The target is an ATP-grasp fold RimK-type domain-containing protein from Vibrionaceae.

Target sequence: MEKLDGIFESHYHSYIHKETYVFVEGIVESFSGTVLTRTSVMRRANNKVLQASLAAQTGFHLPDFAITNDVSLLKHFSDCTGIIKPVAIGEITSSSSKEFVQTNLIDPTFETNNFEFSPVYLQNFIEKDFEVRVTVVDGQFFPVKIHSENNIDWRKPHNKVSYEVCSISSTIKSNCLTFMKLCNMKFGCFDFIVKGDVWYFLEMNANGQWAWLEFETGLNISGAIVGYLTKNRAQKEQ

Starting minibinder: NDEEYQRKIIKKFKEALKKDLDEILEDNDDDEDNEEELADVLQAFFAMFYMLFQQFGFDFDPEEFFRMFA

Computed backbone of the complex, before any changes:
Amino acid sequence: MEKLDGIFESHYHSYIHKETYVFVEGIVESFSGTVLTRTSVMRRANNKVLQASLAAQTGFHLPDFAITNDVSLLKHFSDCTGIIKPVAIGEITSSSSKEFVQTNLIDPTFETNNFEFSPVYLQNFIEKDFEVRVTVVDGQFFPVKIHSENNIDWRKPHNKVSYEVCSISSTIKSNCLTFMKLCNMKFGCFDFIVKGDVWYFLEMNANGQWAWLEFETGLNISGAIVGYLTKNRAQKEQ
Amino acid sequence: NDEEYQRKIIKKFKEALKKDLDEILEDNDDDEDNEEELADVLQAFFAMFYMLFQQFGFDFDPEEFFRMFA
Repeated sequence: MEKLDGIFESHYHSYIHKETYVFVEGIVESFSGTVLTRTSVMRRANNKVLQASLAAQTGFHLPDFAITNDVSLLKHFSDCTGIIKPVAIGEITSSSSKEFVQTNLIDPTFETNNFEFSPVYLQNFIEKDFEVRVTVVDGQFFPVKIHSENNIDWRKPHNKVSYEVCSISSTIKSNCLTFMKLCNMKFGCFDFIVKGDVWYFLEMNANGQWAWLEFETGLNISGAIVGYLTKNRAQKEQ
Repeated sequence: NDEEYQRKIIKKFKEALKKDLDEILEDNDDDEDNEEELADVLQAFFAMFYMLFQQFGFDFDPEEFFRMFA
């Protein structure tokens, strides 16, 4: 009885949260004025194929990459010590389980039986010095250098990571702003890898996580968001 | 620790909205200006709510955030 009530109560909480999210999403989509990010804008901007095109147009340096289901390209990137990652969600669901595909080095012995059925994102591996996450809020920049024991993907479990506020060049700032203008965005999280003095664009997250960076570094990202969202009343009249 | 920081961020957003609302109600004698300014605060409320929900997902308690405007 109590165990069933606990399960039932948990199910209701998930339902309420989902219904509340969809309701608020619809309201934000309905605004004619300025909002931080609309779902339609985020969906378009988060597309990795579109991002690669926009980043190239903007003047970012990019690693060599391909989005493909062609096995010959998989072997090419495997020979060059490449990486593979999903284009979208990376979830594999079978009759008995769910699995998630993560960013990994390409294994030369990788089985290709189902490769031609779904495209993947292939990229050359850059032996980076560090990564940078740049959170941008209404033209305000919050660059954080990320140092990781695991040079492939610092987000993997059991990895030791440190964070440091860093500088960002006027060129990278200009490229970020141009990219965001093309996407009609005022908020976004850019991920770079850095080798030498070169910053390579990896991706932009239109709904990226930022609170943990503020927690780790003391950067006032939340204050920038609040400031943007409240200042629109005065700017709207001008 | 993460939960504690989440509450600090939510409090900051709520205080900013409350400040804006209090300023409108204190300073405004013109009904037409009130409607436009109140609509702007409502828009900011939902934009902040949306951002918090995206940031924290199921860890975000929407009822706590709505209570300030109930």

Every structure and outcome here is a computer prediction, not an experimental measurement.

## Mutant 1: Y5F/F49L/F53L/F60W

Binder Y5 hydrogen-bonds to target E214, while binder F49, F53 and F60 line the target's H17–V24 stretch. With these mutations in place, predicted binding is far weaker than for the start. No reliable pose emerges, so the lost hydroxyl can't be separated from the altered packing.

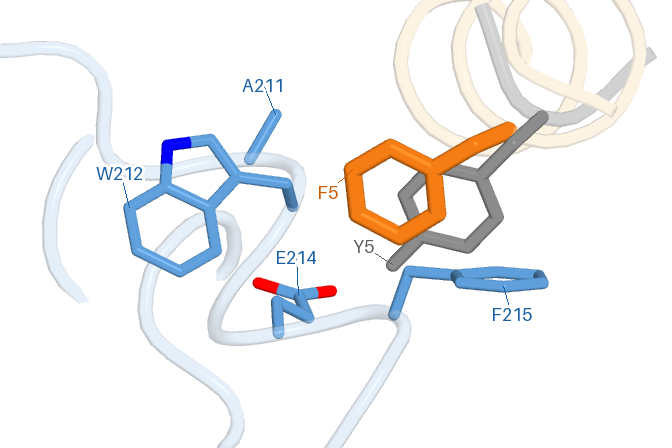
Y5F near target E214 and F215, with the old side chain gray, the new one orange and target residues blue. In every panel, a dashed line is a polar contact in that particular model; some don't hold up in repeat predictions, and the text doesn't count them.

## Mutant 2: F13A/L42M/Q54F

Binder F13 rests on target W210, S222 and V226, L42 grazes target F31, and Q54 meets target M42 and Q209. The binder bearing these mutations is predicted to stick far worse than the running best. Its placement is uncertain, but removing F13's ring plausibly leaves a hydrophobic gap.

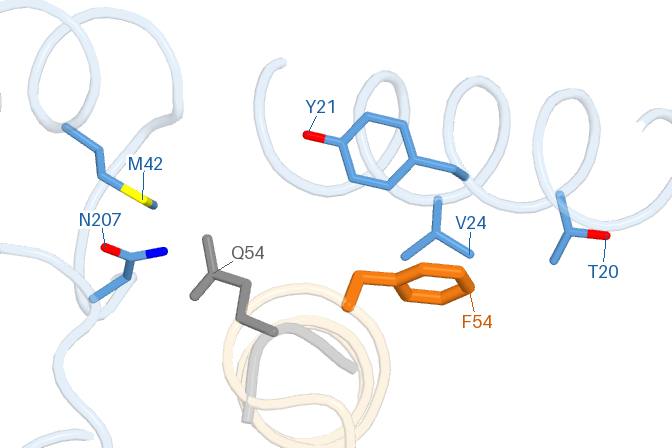
Q54F beside target Y21 and M42.

## Mutant 3: Y5T/F46S

Binder Y5 lies against target E214 and F215, and F46 covers target V24, I27 and F31. This variant's computed affinity sinks below the running best. There is no dependable pose, though serine seems a poor partner for that greasy patch.

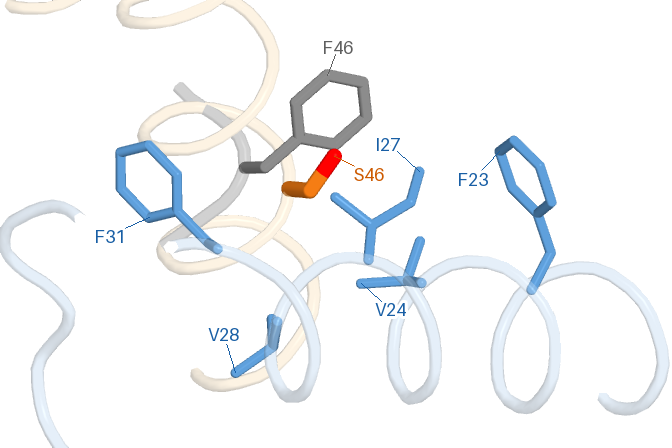
F46S facing target V24, I27 and F31.

## Mutant 4: Y5Q/A44I/F46L/M51I

Besides Y5 and F46, this changes binder A44, which skims target L229, and M51, nestled among target L36, F187, W210 and I225. Here's what the set does: it raises predicted affinity, giving a new running best.

I44 reaches target T230 and R233, and I51 contacts target L36, W210 and L229. Q5 keeps target F215, and L46 keeps target F31. Helix 2 may fit more snugly, but no single mutation can take the credit.

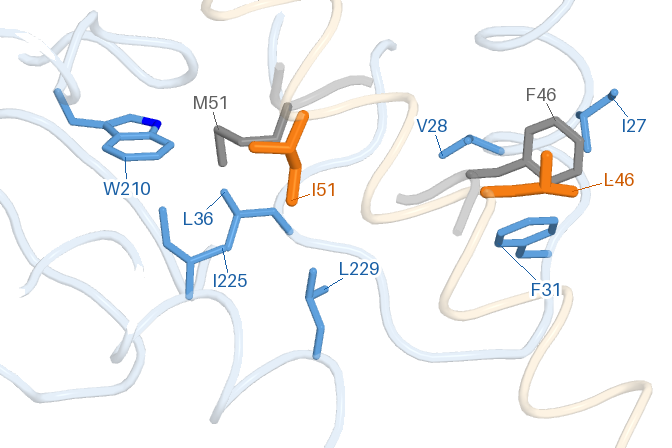
M51I and F46L among target F31, L36, W210 and L229.

## Mutant 5: I24L/D40E/Q55S/F60M

Binder I24 touches target R233, D40 pairs with target K236, and F60 brushes target H17. Binder Q55 hydrogen-bonds to the target backbone at W210 and A211. After these mutations, the binder is expected to bind much more loosely. The pose is unresolved, but serine may be too short for Q55's bonds.

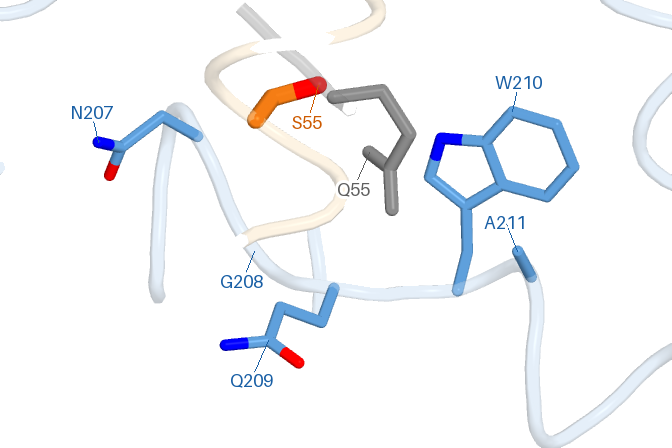
Q55S beside target Q209, W210 and A211.

## Mutant 6: Q6F/Q43S/F53Y

Binder Q6 grazes target F215, Q43 leans on target F31, and F53 spans target H17, T20 and Y21. With these mutations in place, modelled binding is weaker than for the running best. F6 and S43 keep similar contacts, but Y53 retains only target Y21, suggesting its added hydroxyl fits poorly.

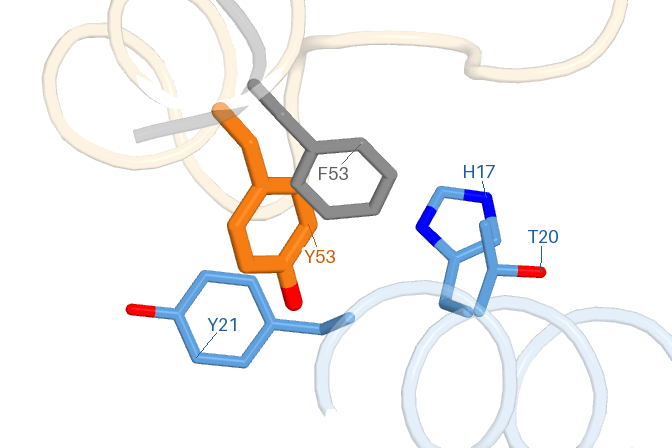
F53Y against target H17, T20 and Y21.

## Mutant 7: A16F/Q43T/I44L/F58Y

Binder A16 sits near target V226, Q43 on target F31, I44 on target T230 and R233, and F58 on target S14 and H17. The binder bearing this set is predicted to stick far worse than the running best. Without a trustworthy pose, crowding by F16 is only a guess.

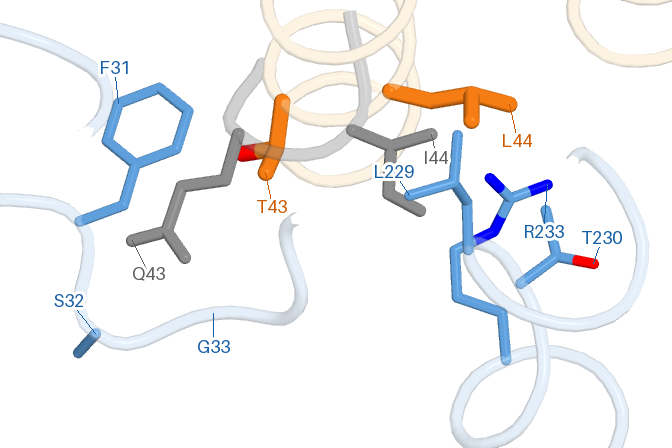
I44L and Q43T near target F31, T230 and R233.

## Mutant 8: D2I/Q5W/F53M/F58E

Binder D2 and Q5 touch target F215, while F53 and F58 share target H17. This variant's predicted affinity stays about level with the running best, and it isn't kept.

W5 contacts target W212 and F215, and M53 holds target T20 and Y21. I2 loses steady contact, and E58 hardly reaches target H17. Gains and losses may cancel.

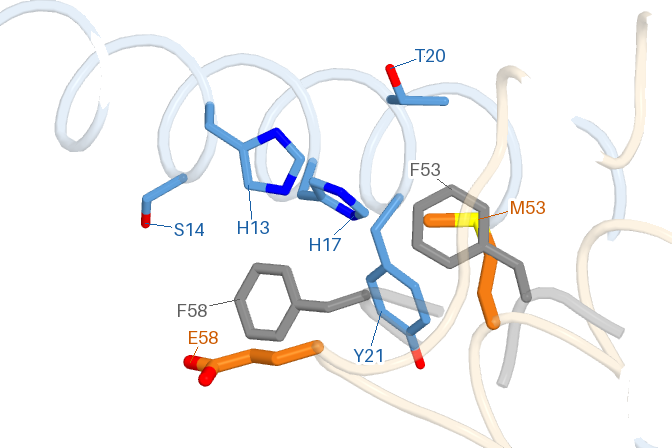
F53M and F58E along target S14, H17, T20 and Y21.

## Mutant 9: D20E/A47N

Binder D20 forms a salt bridge with target R233, and A47 touches target V35. Here's what D20E/A47N does: it raises computed affinity, and both mutations carry forward.

The longer E20 keeps the bridge and reaches target T230. N47 contacts target F31, V35 and L229 and hydrogen-bonds to the target's T34 backbone. An amide suits exposed loop backbone, although either mutation could explain the gain.

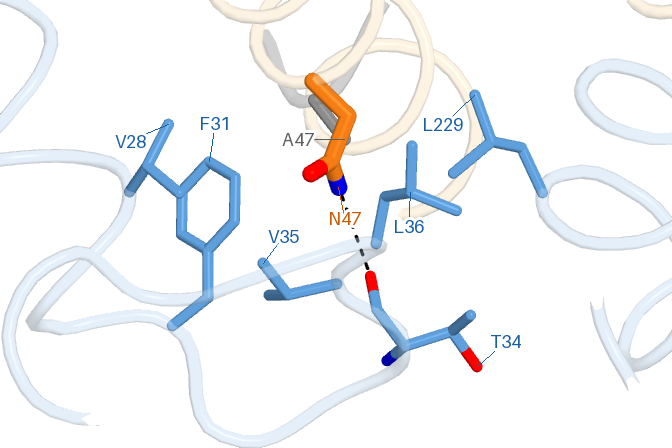
A47N beside target F31, T34, V35 and L229.

## Mutant 10: E20D/F58V

Binder E20 contacts target T230 and R233, and F58 covers target S14 and H17. After E20D/F58V, the binder is expected to bind more loosely. D20 keeps the salt bridge but loses target T230, and V58 only skims target H17. Shorter reach at either position could be responsible.

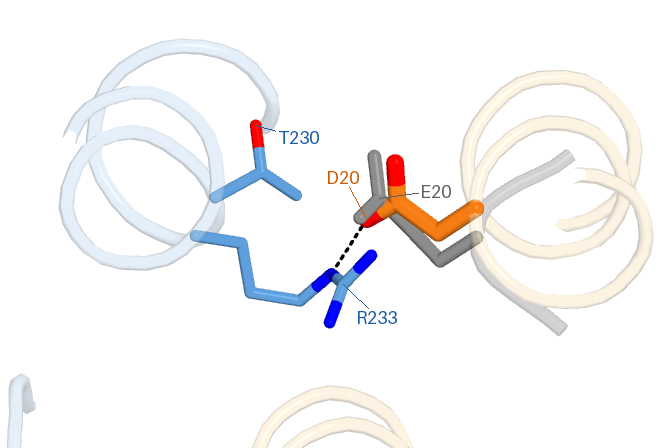
E20D near target T230 and R233.

## Mutant 11: N1G/Y50L

Binder N1 brushes target F215. Binder Y50 lies across target Y21, V24, E25 and V28 and hydrogen-bonds to target T39. With N1G/Y50L in place, predicted binding is about the same as for the running best, which stays.

L50 preserves most of the packing, and binder Q54 gains a hydrogen bond to target Y21. The tyrosine therefore looks dispensable.

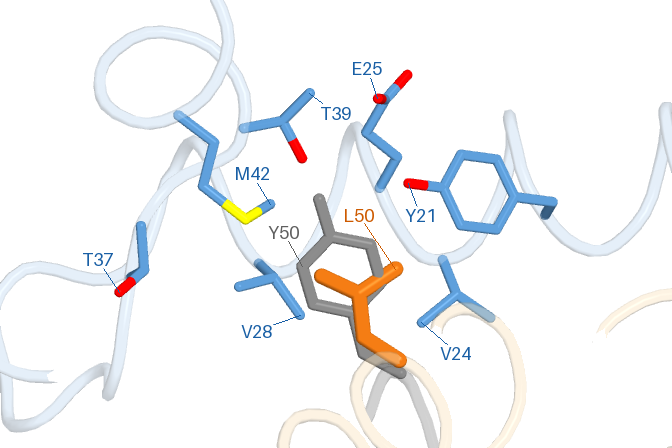
Y50L among target Y21, E25, V28 and T39.

## Mutant 12: Q5M/E20D/N47V/F53L

Binder Q5 and N47 hydrogen-bond to the target backbone at W212 and T34, respectively. E20 pairs with target R233, and F53 covers target H17, T20 and Y21. The binder bearing these mutations is predicted to stick far worse than the running best. No convincing pose results, but neither the methionine nor the valine side chain can make those hydrogen bonds, which may contribute.

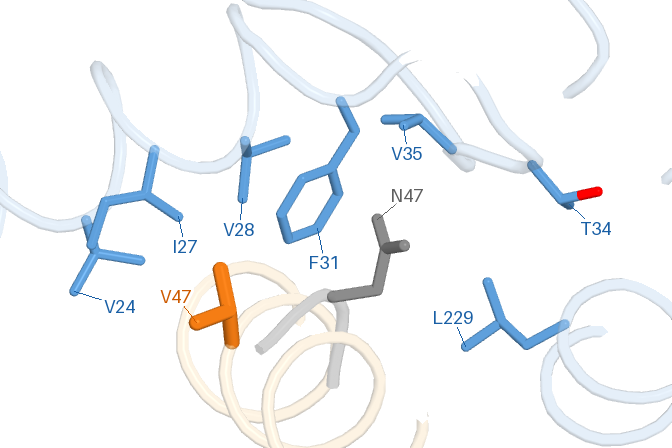
N47V, laid onto the earlier design's pose, near target F31, T34 and V35.

## Mutant 13: N1W/Q5M

Binder N1 scarcely meets target F215, while Q5 touches target A211 and F215 alongside its bond to target W212. This variant's computed affinity sinks far below the running best.

Both new side chains contact target F215, but the hydrogen bond disappears and distant contacts shift. Added hydrophobic contact may not replace that bond, though the contacts don't fully explain so large a drop.

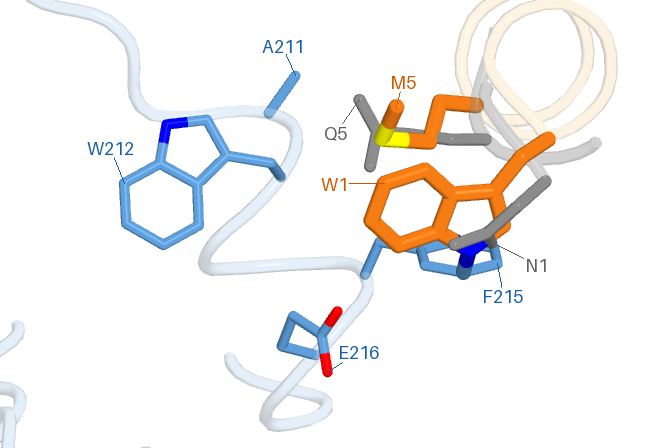
Q5M and N1W near target A211, W212 and F215.

## Mutant 14: E20Y/D40Q/N47F

Binder E20 and D40 form salt bridges with target R233 and K236, and N47 bonds to the target's T34 backbone. Here's what this trio does: it lowers predicted affinity.

Y20 rests on target T230 and R233, and F47 on target V28, V35, L36 and L229. Those polar links vanish, however, and apparently neither the packing nor a new bridge from binder D27 to target R233 compensates.

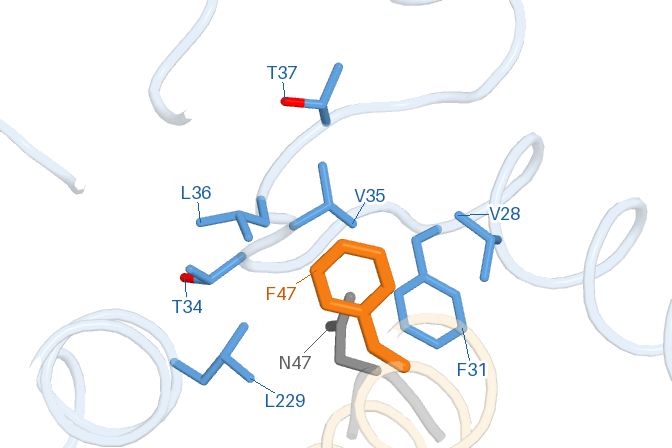
N47F among target V28, V35, L36 and L229.

## Mutant 15: E23K/Y50L/Q54R

Binder E23 sits near the similarly charged target E237, Y50 bonds to target T39, and Q54 touches target Y21. After E23K/Y50L/Q54R, the binder is expected to bind tighter and becomes the running best.

K23 turns a likely repulsion into a salt bridge. R54 hydrogen-bonds to target Y21, T39 and the T37 backbone, while L50 maintains the packing. Y50L looked neutral in mutant 11, so the new positive residues probably drive the gain, perhaps with leucine making room for arginine.

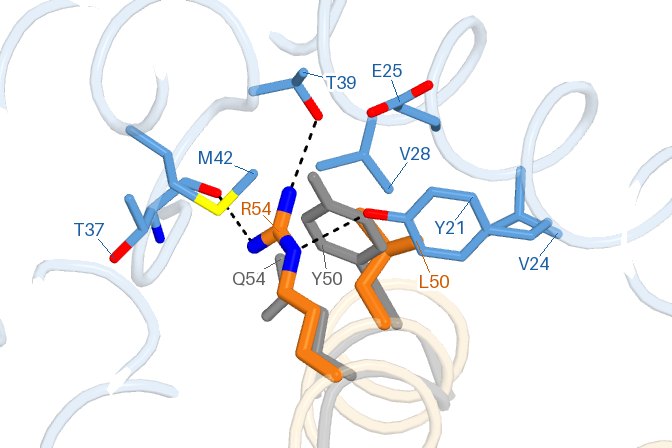
Y50L and Q54R near target Y21, T37, T39 and M42.

## Mutant 16: L17I/D40E/F49L/F53M

Binder L17 has no stable target contact, and D40 pairs with target K236. F49 covers target T20 and V24, and F53 covers target H17 and Y21. With these mutations in place, predicted binding is stronger than for the running best, and all are kept.

E40 bridges both target R233 and K236, and M53 spans target H17, T20 and Y21. L49 keeps target V24, while I17 stays off the interface. Glutamate's reach and methionine's flexibility are plausible contributors, but neither is isolated.

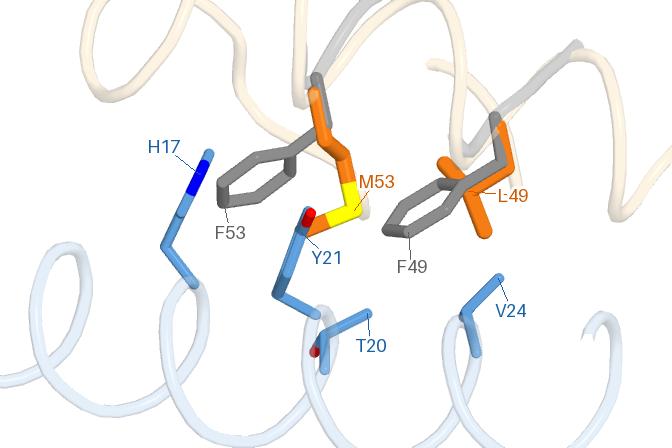
F53M and F49L along target H17, T20, Y21 and V24.

## What the predictions favor

Mutant 16 is the best design overall, with predicted binding far stronger than the start. It combines the mutations of mutants 4, 9, 15 and 16.

Final sequence: NDEEQQRKIIKKFKEAIKKELDKILEDNDDDEDNEEELAEVLQIFLNMLLILMRQFGFDFDPEEFFRMFA

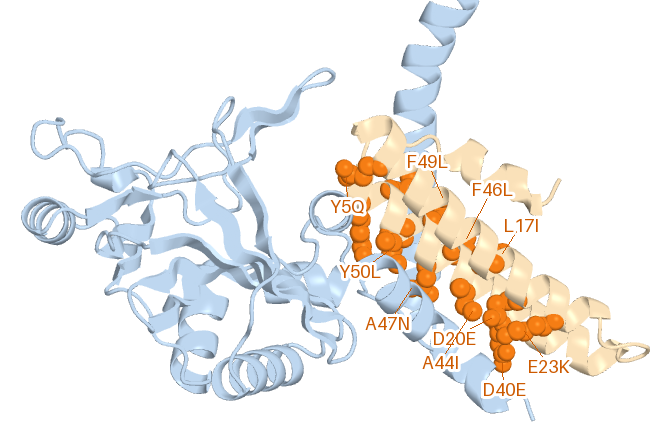
The final complex, with the target pale blue, the binder pale orange and side chains changed from the start as orange spheres.

Because mutations came in groups, the preferences at each position are inferences. The predictions favor a hydrophobic face, with binder F13 on target W210 and V226, I44 on target L229, and I51 on target L36. Along the target's S14–F31 stretch, leucines suffice at binder 46, 49 and 50, alongside M53 and F58.

They also favor polar side chains with enough reach. Binder Q5, N47 and Q55 offer amides to the target backbone, and R54 bonds to target Y21, T37 and T39. Binder glutamates 20 and 40 complement the target's R233/K236 patch, and lysine 23 complements target E237.

Avoid replacing those amides with hydrophobic or much shorter side chains, sharply shrinking binder 13, 46 or 58, or placing an acid opposite target E237.